This site on a cyclase from Oceanospirillum poses a problem of mixed chemistry. Its helices and loops set greasy side chains among charged and polar ones, so a binder must bury the former without depriving the latter of hydrogen bonds. All structures and outcomes here are model outputs, not measurements.

Target sequence: MAMFVVNHKVNDFSTWKLVYDAHQATRNKFGIHDHFVIQSENDPNDVTIIGEGTEQHLRAFLASDELLNAMHSAGVIGEPKVIVGEDCL

Starting nanobody: QVQLVETGGGLVQAGGSLRLSCAASGNTLSDYAMGWFRQAPGKQRELVAAISSSGSTFYADSVKGRFTISRDNTKGSVYLQMNSLKPEDTAVYYCAASDTNSRTPGEIYWGRGTQVTVSS

Modelled complex:
């Protein structure tokens, strides 16, 4: 299992959250499991998601049209910052 | 416990209009984002329009300029005005609500859906 961290800005957290929650079935289909959704203390529209999946599933999901369309529909602004790696602890 | 009930679906000619309504019960939903999703046969469910608890709106590109979402927090209701309807708008339309304060992923309420059919 690999870990992922995704950070991006959104137009509005509450409408982003609606789309994010609606998208859980698709994430499950890709074998992606989110652990945390974090709002920045200084900006409620600066959102970080932390989760896990196999490296293969994460790369397929991150390259998918499903994620691209979901981020557009959710009001994600600009390019997400993405880290994929191993849990070293 | 929240229940969502959609009304206003039906059969309409291309270029026509429909207004969908979604009534919530069991909660005022004032802290919820609400929205409309649609699913055509054999396709993934997609967002059509969303409205935040503060009234900010978001639309899918395919419906911008044709559809308008609104809400009435005193009634716990959300509406979708659909104008200039096209055959590709044919789908089951679902009302959805998500508590913006919940940290549980996938905690979302769905209505049972209402069919919209646009004939050419």
């Amino acid at each position: 299992m690999a870990m992922f961290v995704v950070n991006h800005k959104v137009n509005d957290f509450s409408t982003w959250k609606l789309v994010y929650d609606a998208h859980q079935a698709t994430r499950n289909k890709f074998g992606i499991h989110d652990h945390f959704v974090i709002q920045s203390e200084n900006d409620p529209n600066d959102v970080t998601i932390i989760g896990e999946g196999t490296e293969q599933h994460l790369r397929a999901f991150l390259a998918s049209d499903e994620l691209l369309n979901a981020m557009h529909s959710a009001g994600v602004i600009g390019e997400p910052k993405v880290i994929v790696g191993e849990d070293c602890l | 416990q929240v229940q969502l009930v959609e009304t206003g679906g039906g059969l309409v000619q291309a270029g026509g209009s429909l207004r969908l309504s979604c009534a919530a019960s069991g909660n005022t939903l004032s802290d919820y984002a609400m929205g409309w999703f649609r699913q055509a046969p054999g396709k993934q469910r997609e967002l059509v329009a969303a409205i935040s608890s503060s009234g900010s709106t978001f639309y899918a590109d395919s419906v911008k300029g044709r559809f308008t979402i609104s809400r009435d927090n005193t009634k716990g209701s959300v509406y979708l005005q659909m104008n200039s309807l096209k055959p590709e708008d044919t789908a089951v339309y679902y009302c959805a609500a998500s508590d913006t304060n919940s940290r549980t992923p996938g905690e979302i309420y769905w209505g049972r859906g209402t069919q919209v059919t646009v004939s050419s």

Numbering is sequential along each chain, not by an antibody scheme. Every change is made in the binder and compared with the working design, the best so far.

## Design 1

Problem: How is P105W/G106N/I108S predicted to fare against the starting design?

Solution: Far worse, with no reliable pose. In CDR3, P105 lay against target D34, the G106 backbone hydrogen-bonded to target D21 and Q24, and I108 covered target L18, D21 and A22. Serine plausibly gives up that hydrophobic cover, though the three changes cannot be separated.

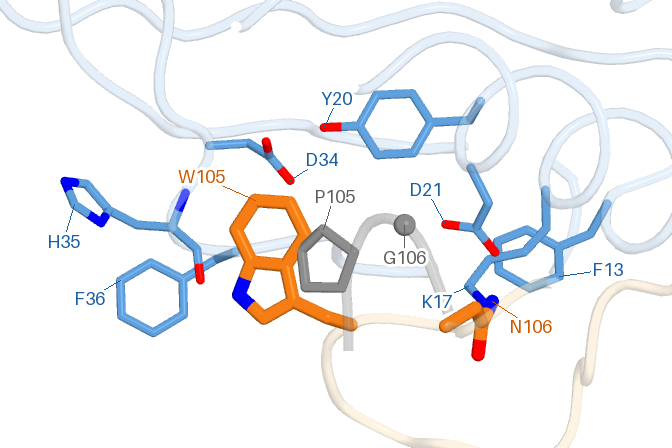
P105W/G106N overlaid on the earlier pose near target K17, D21 and D34, with old side chains gray, new ones orange and target residues blue. The close-ups each come from a single predicted structure, whose polar contacts are dashed; the description keeps to bonds found in a majority of the models.

## Design 2

Problem: Suppose A96T/G106T/I108Y were present. Would the model expect a poorer binder?

Solution: Yes, a far poorer one, with no dependable pose. A96 only grazed target L18. Tyrosine may be too bulky for the space I108 filled, or threonine may restrict the backbone at 106.

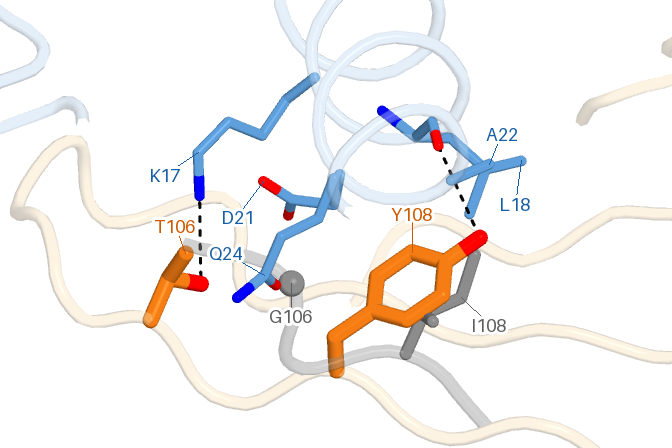
I108Y/G106T beside target L18, D21, A22 and Q24.

## Design 3

Problem: True or false: P105S/E107R/I108Y strengthens predicted binding.

Solution: False; it gets much weaker, and the pose is uncertain. E107 hardly reached target D21, and offering that acid an arginine brings no rescue. I108Y recurs, making it a suspect.

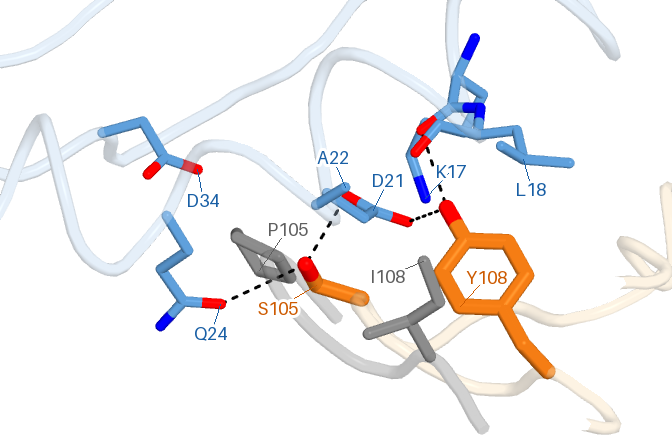
I108Y/P105S beside target L18, D21, A22 and D34.

## Design 4

Problem: How does D99W/I108M affect the computed favourability of binding?

Solution: It drops sharply, leaving no trustworthy pose. D99 bonded to target K17 through a backbone hydrogen bond. Methionine keeps 108 hydrophobic, so isoleucine's branched shape may matter, unless the bulky tryptophan is responsible.

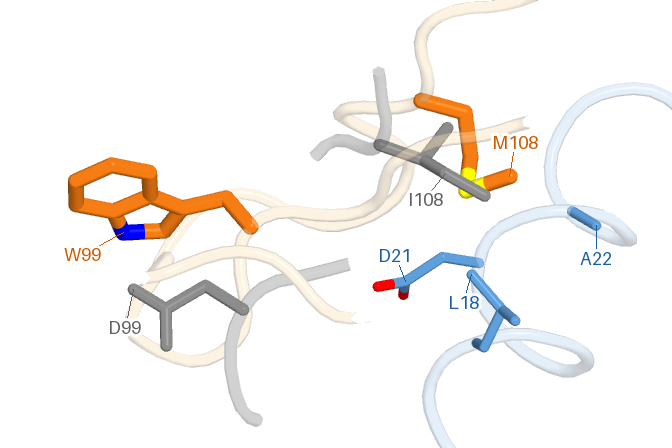
I108M/D99W with target L18, D21 and A22.

## Design 5

Problem: Assess whether S56I/D99P damages predicted binding.

Solution: It doesn't; binding is about level. In CDR2, S56 skimmed target T15, whereas I56 rests on target D12. Binder Q44 and F58 gain contacts with target E66 and A74. However, CDR3 loses hydrogen bonds from 99, S98 and S102, along with the P105 contact. Gains and losses seem to cancel, and the starting design stays.

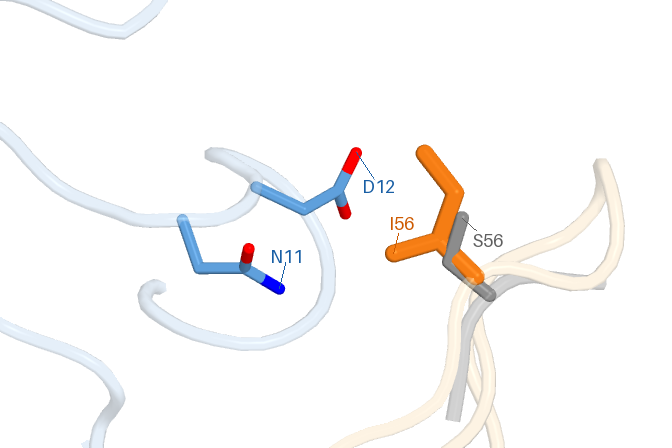
S56I beside target N11 and D12.

## Design 6

Problem: How does F58K/G106N fare in the prediction?

Solution: Far better, and it becomes the working design. CDR2 position 58 trades a ring against target G75 for a lysine against target S73. In CDR3, N106 gives up glycine's backbone bonds but packs against target Q24 and hydrogen-bonds to target D34, while S102 loses its bond to target K17. Polar side chains may suit both polar margins, but neither change is tested alone.

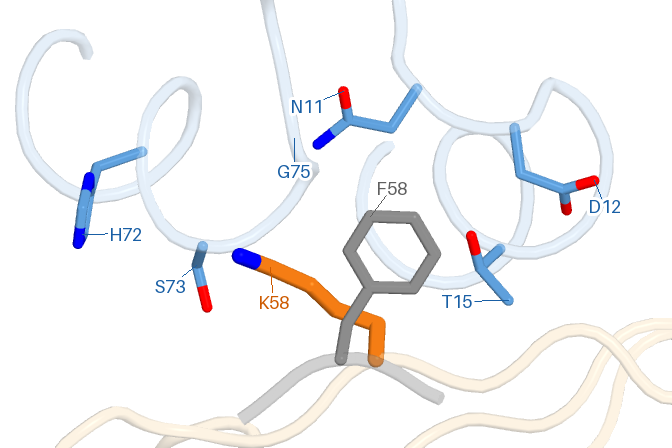
F58K near target T15, S73 and G75.

## Design 7

Problem: Suppose S52N/A97G/D99R were present. Would predicted binding be poorer?

Solution: No, about as good as before, so nothing is kept. N52 hydrogen-bonds to target D12, which serine only brushed, but R99 loses the backbone bond to target K17. Position 97 still grazes target L18, and binder K58 replaces A50 against target T15. These exchanges apparently balance.

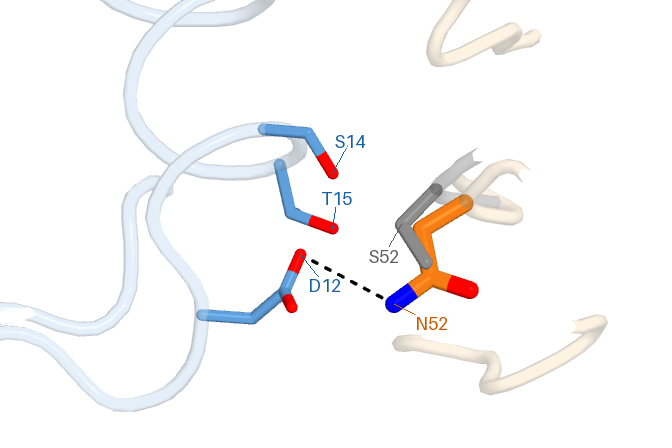
S52N beside target D12, S14 and T15.

## Design 8

Problem: True or false: A50H/E107Y strengthens modelled binding.

Solution: False; it becomes far weaker, without a credible pose. CDR2's A50 sat against target T15, where a histidine ring may not fit. E107 made little contact, but its replacement cannot be cleared.

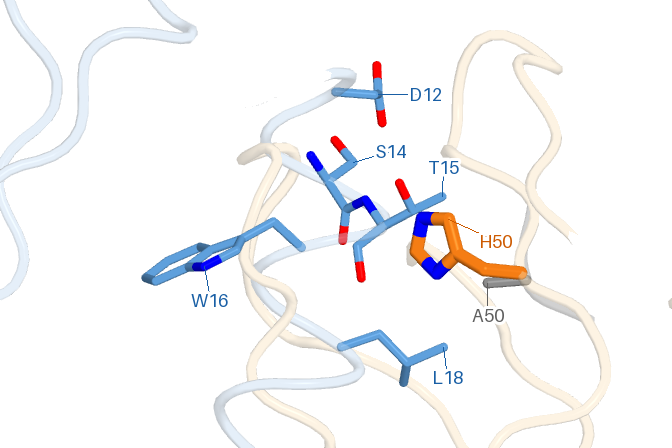
A50H overlaid on the earlier pose near target S14, T15 and L18.

## Design 9

Problem: How does S53G/N106G affect the predicted favourability of binding?

Solution: It is essentially unaffected, and the working design stands. Position 53 loses a faint touch on target S14. G106 exchanges asparagine's contacts for a backbone bond to target D21, and binder S56, K58 and T100 gain contacts. This near-reversal hints that F58K supplied much of design 6's gain.

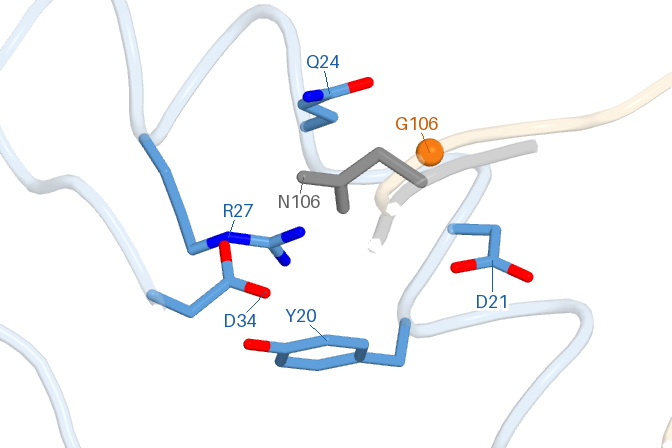
N106G near target D21, Q24 and D34.

## Design 10

Problem: Assess whether S56I/K58N/D99P damages computed binding.

Solution: It doesn't; binding improves, and this becomes the working design. N58 leaves target S73 and hydrogen-bonds to target N11 and T15, as a short amide is well equipped to do. I56 lies against target D12, P99 makes no lasting contact, and binder A33 gains target T15. Binder D61 and S98 lose contacts with target H72 and L18. Because S56I/D99P was neutral in design 5, K58N is the likeliest contributor, although the background differs.

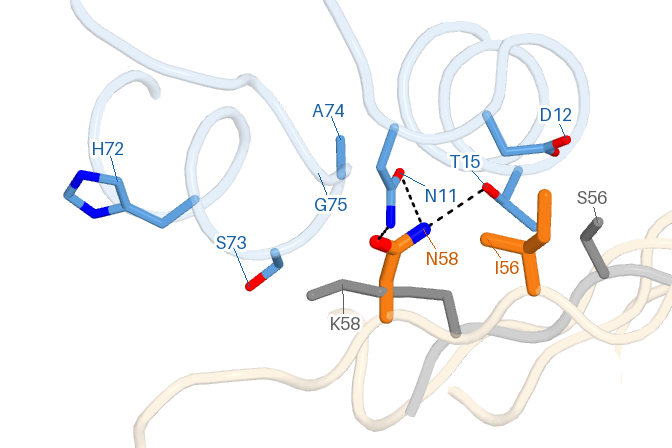
K58N/S56I beside target N11, D12, T15 and S73.

## Design 11

Problem: How is T57L/Y59I/S102R expected to fare against the working design?

Solution: Worse. Position 57 still grazes target N11, and 59 loses its light touch on target S73. S102, which had regained its backbone bond to target K17, becomes an arginine against target Q39. Losing that bond may outweigh new contacts from binder N58 and S98, but the cause is unresolved.

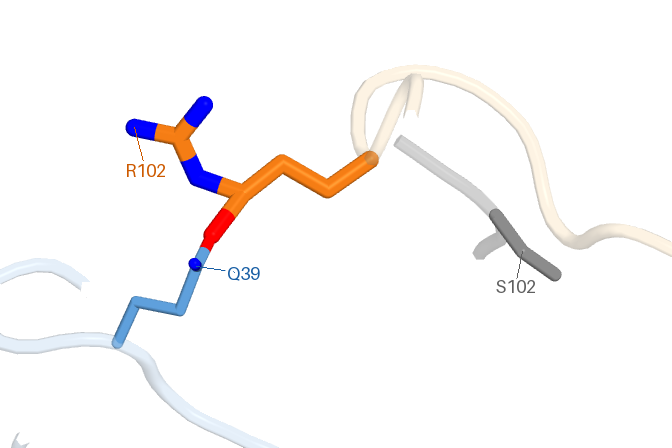
S102R beside target Q39, with the old binder overlaid on the new pose.

## Design 12

Problem: Suppose G35V/S52H/N58Y were present. Would predicted binding be poorer?

Solution: Yes, far poorer, with no convincing pose. Tyrosine removes the amide that bonded to target N11 and T15. The other changes add bulk near target L18 and D12, so crowding is also possible.

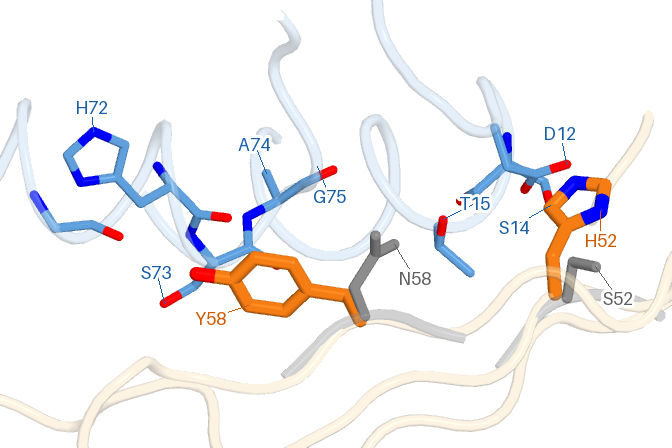
N58Y/S52H overlaid on the earlier pose near target D12, T15 and S73.

## Design 13

Problem: True or false: S98F/S102Q strengthens predicted binding.

Solution: False; it weakens greatly, and no pose is secure. S98 lay just within reach of target L18, yet a hydrophobic neighbour need not leave room for a ring. Glutamine might also disturb the backbone bond from 102 to target K17.

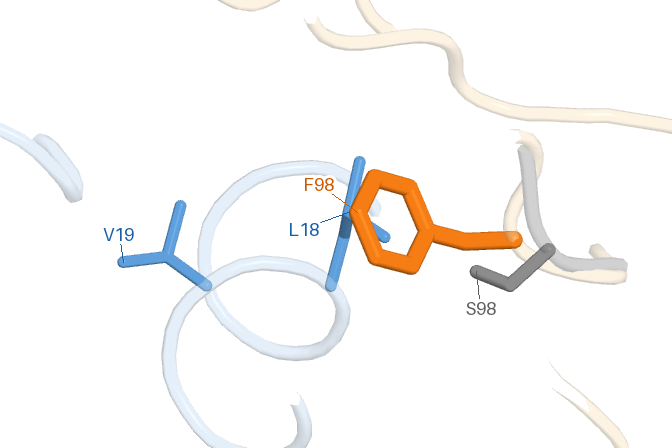
S98F overlaid on the earlier pose near target L18 and V19.

## Design 14

Problem: How does M34L/P105T affect the modelled favourability of binding?

Solution: Hardly at all, so neither change is kept. CDR1 position 34 grazes target L18 either way. Threonine loosens the packing P105 now has against target D21 and Q24, perhaps offset by binder S98 and N106 settling against target L18 and Q24.

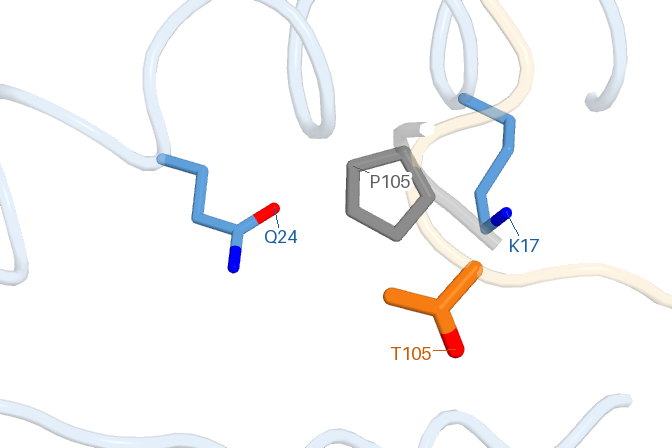
P105T near target K17 and Q24, with the old binder overlaid on the new pose.

## Design 15

Problem: Assess whether M34L/T57Q/N58V damages predicted binding.

Solution: It does, severely, and the pose is unreliable. M34L was tolerated in design 14, and T57 scarcely met target N11. Suspicion falls on valine, whose side chain cannot make N58's hydrogen bonds.

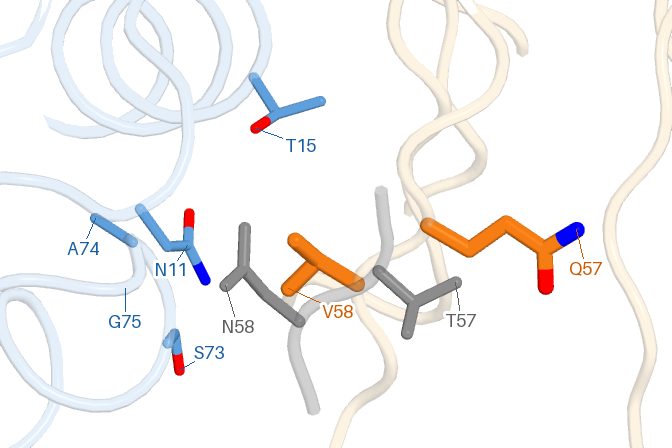
N58V/T57Q near target N11, T15 and S73.

## Design 16

Problem: How does G35D/T100I fare in the prediction?

Solution: Far worse, with no settled pose. Aspartate in CDR1 may bury a charge beside target L18, which G35 only brushed. Isoleucine also removes the hydroxyl of T100, which sat against polar target S14. Either could be costly.

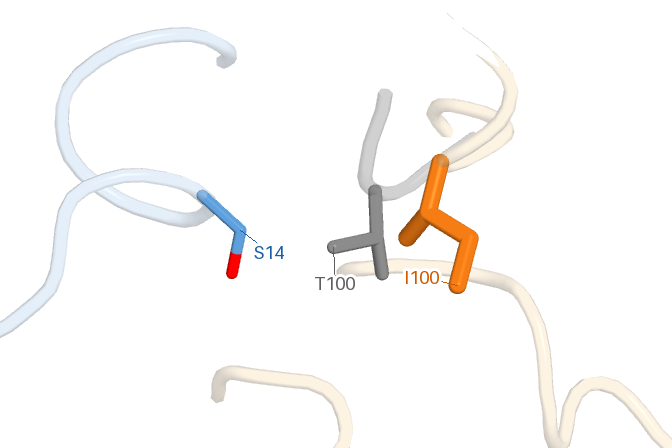
T100I overlaid on the earlier pose beside target S14.

## Design 17

Problem: Suppose S52R/P105H were present. Would the model expect a poorer binder?

Solution: Yes, a much poorer one. R52 forms a salt bridge with target D12, and H105 leaves target D21 and Q24 to hydrogen-bond to target D34 and touch V37. But the pose shifts: despite some gains elsewhere, binder A33 and A50 lose target T15, and I56 loses target D12. The new polar bonds seem to come at the expense of close fit.

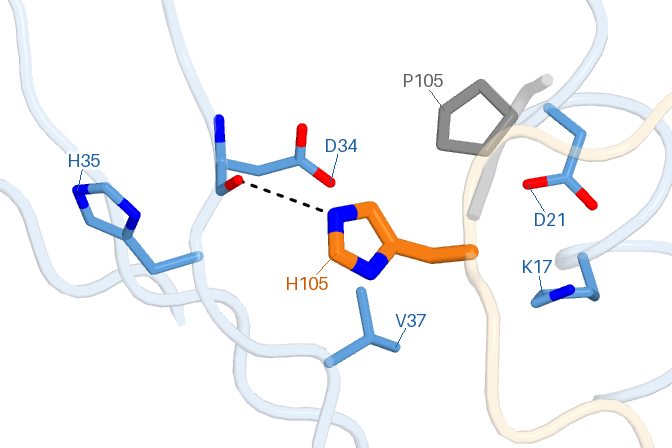
P105H near target D21, D34 and V37, with the old binder overlaid on the new pose.

## What the predictions favor

Design 10 is the overall best, carrying S56I/F58N/D99P/G106N relative to the start. It is predicted to bind far better than the starting nanobody, with moderate confidence in its interface.

Final sequence: QVQLVETGGGLVQAGGSLRLSCAASGNTLSDYAMGWFRQAPGKQRELVAAISSSGITNYADSVKGRFTISRDNTKGSVYLQMNSLKPEDTAVYYCAASPTNSRTPNEIYWGRGTQVTVSS

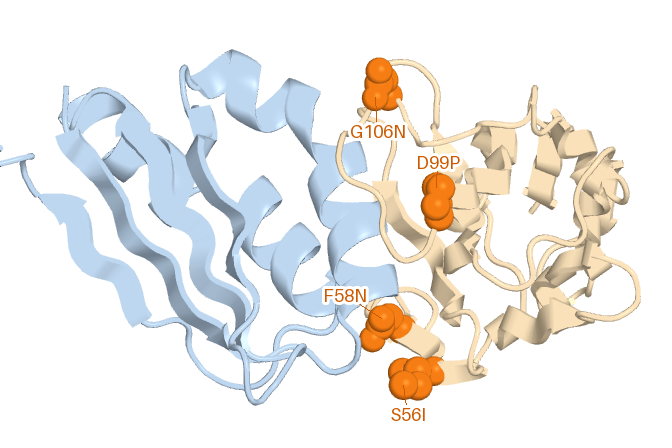
The final complex, with the target pale blue, the binder pale orange and side chains that differ from the start as orange spheres.

The predictions favor hydrophobic cover over target L18, V19 and A22, supplied by framework F37, L47 and W110 and by CDR3's I108. Every design replacing I108 fares far worse, though always alongside other changes. Around target S14 and T15, they favor compact binder residues: A33, A50 and T100.

At the polar margin, the preferred arrangement has binder N58 bonding to target N11 and T15, with I56 against target D12. CDR3 keeps S102's backbone bond to target K17 and P105 against target D21 and Q24. Positions 99 and 106 appear more forgiving, accepting proline or arginine at the first and glycine or asparagine at the second.

The models discourage combinations that add bulk at binder 35, 50 or 98, put charge beside target L18, or replace N58 with valine or tyrosine. An added salt bridge appears to be a poor bargain if it dislodges the packing around target T15.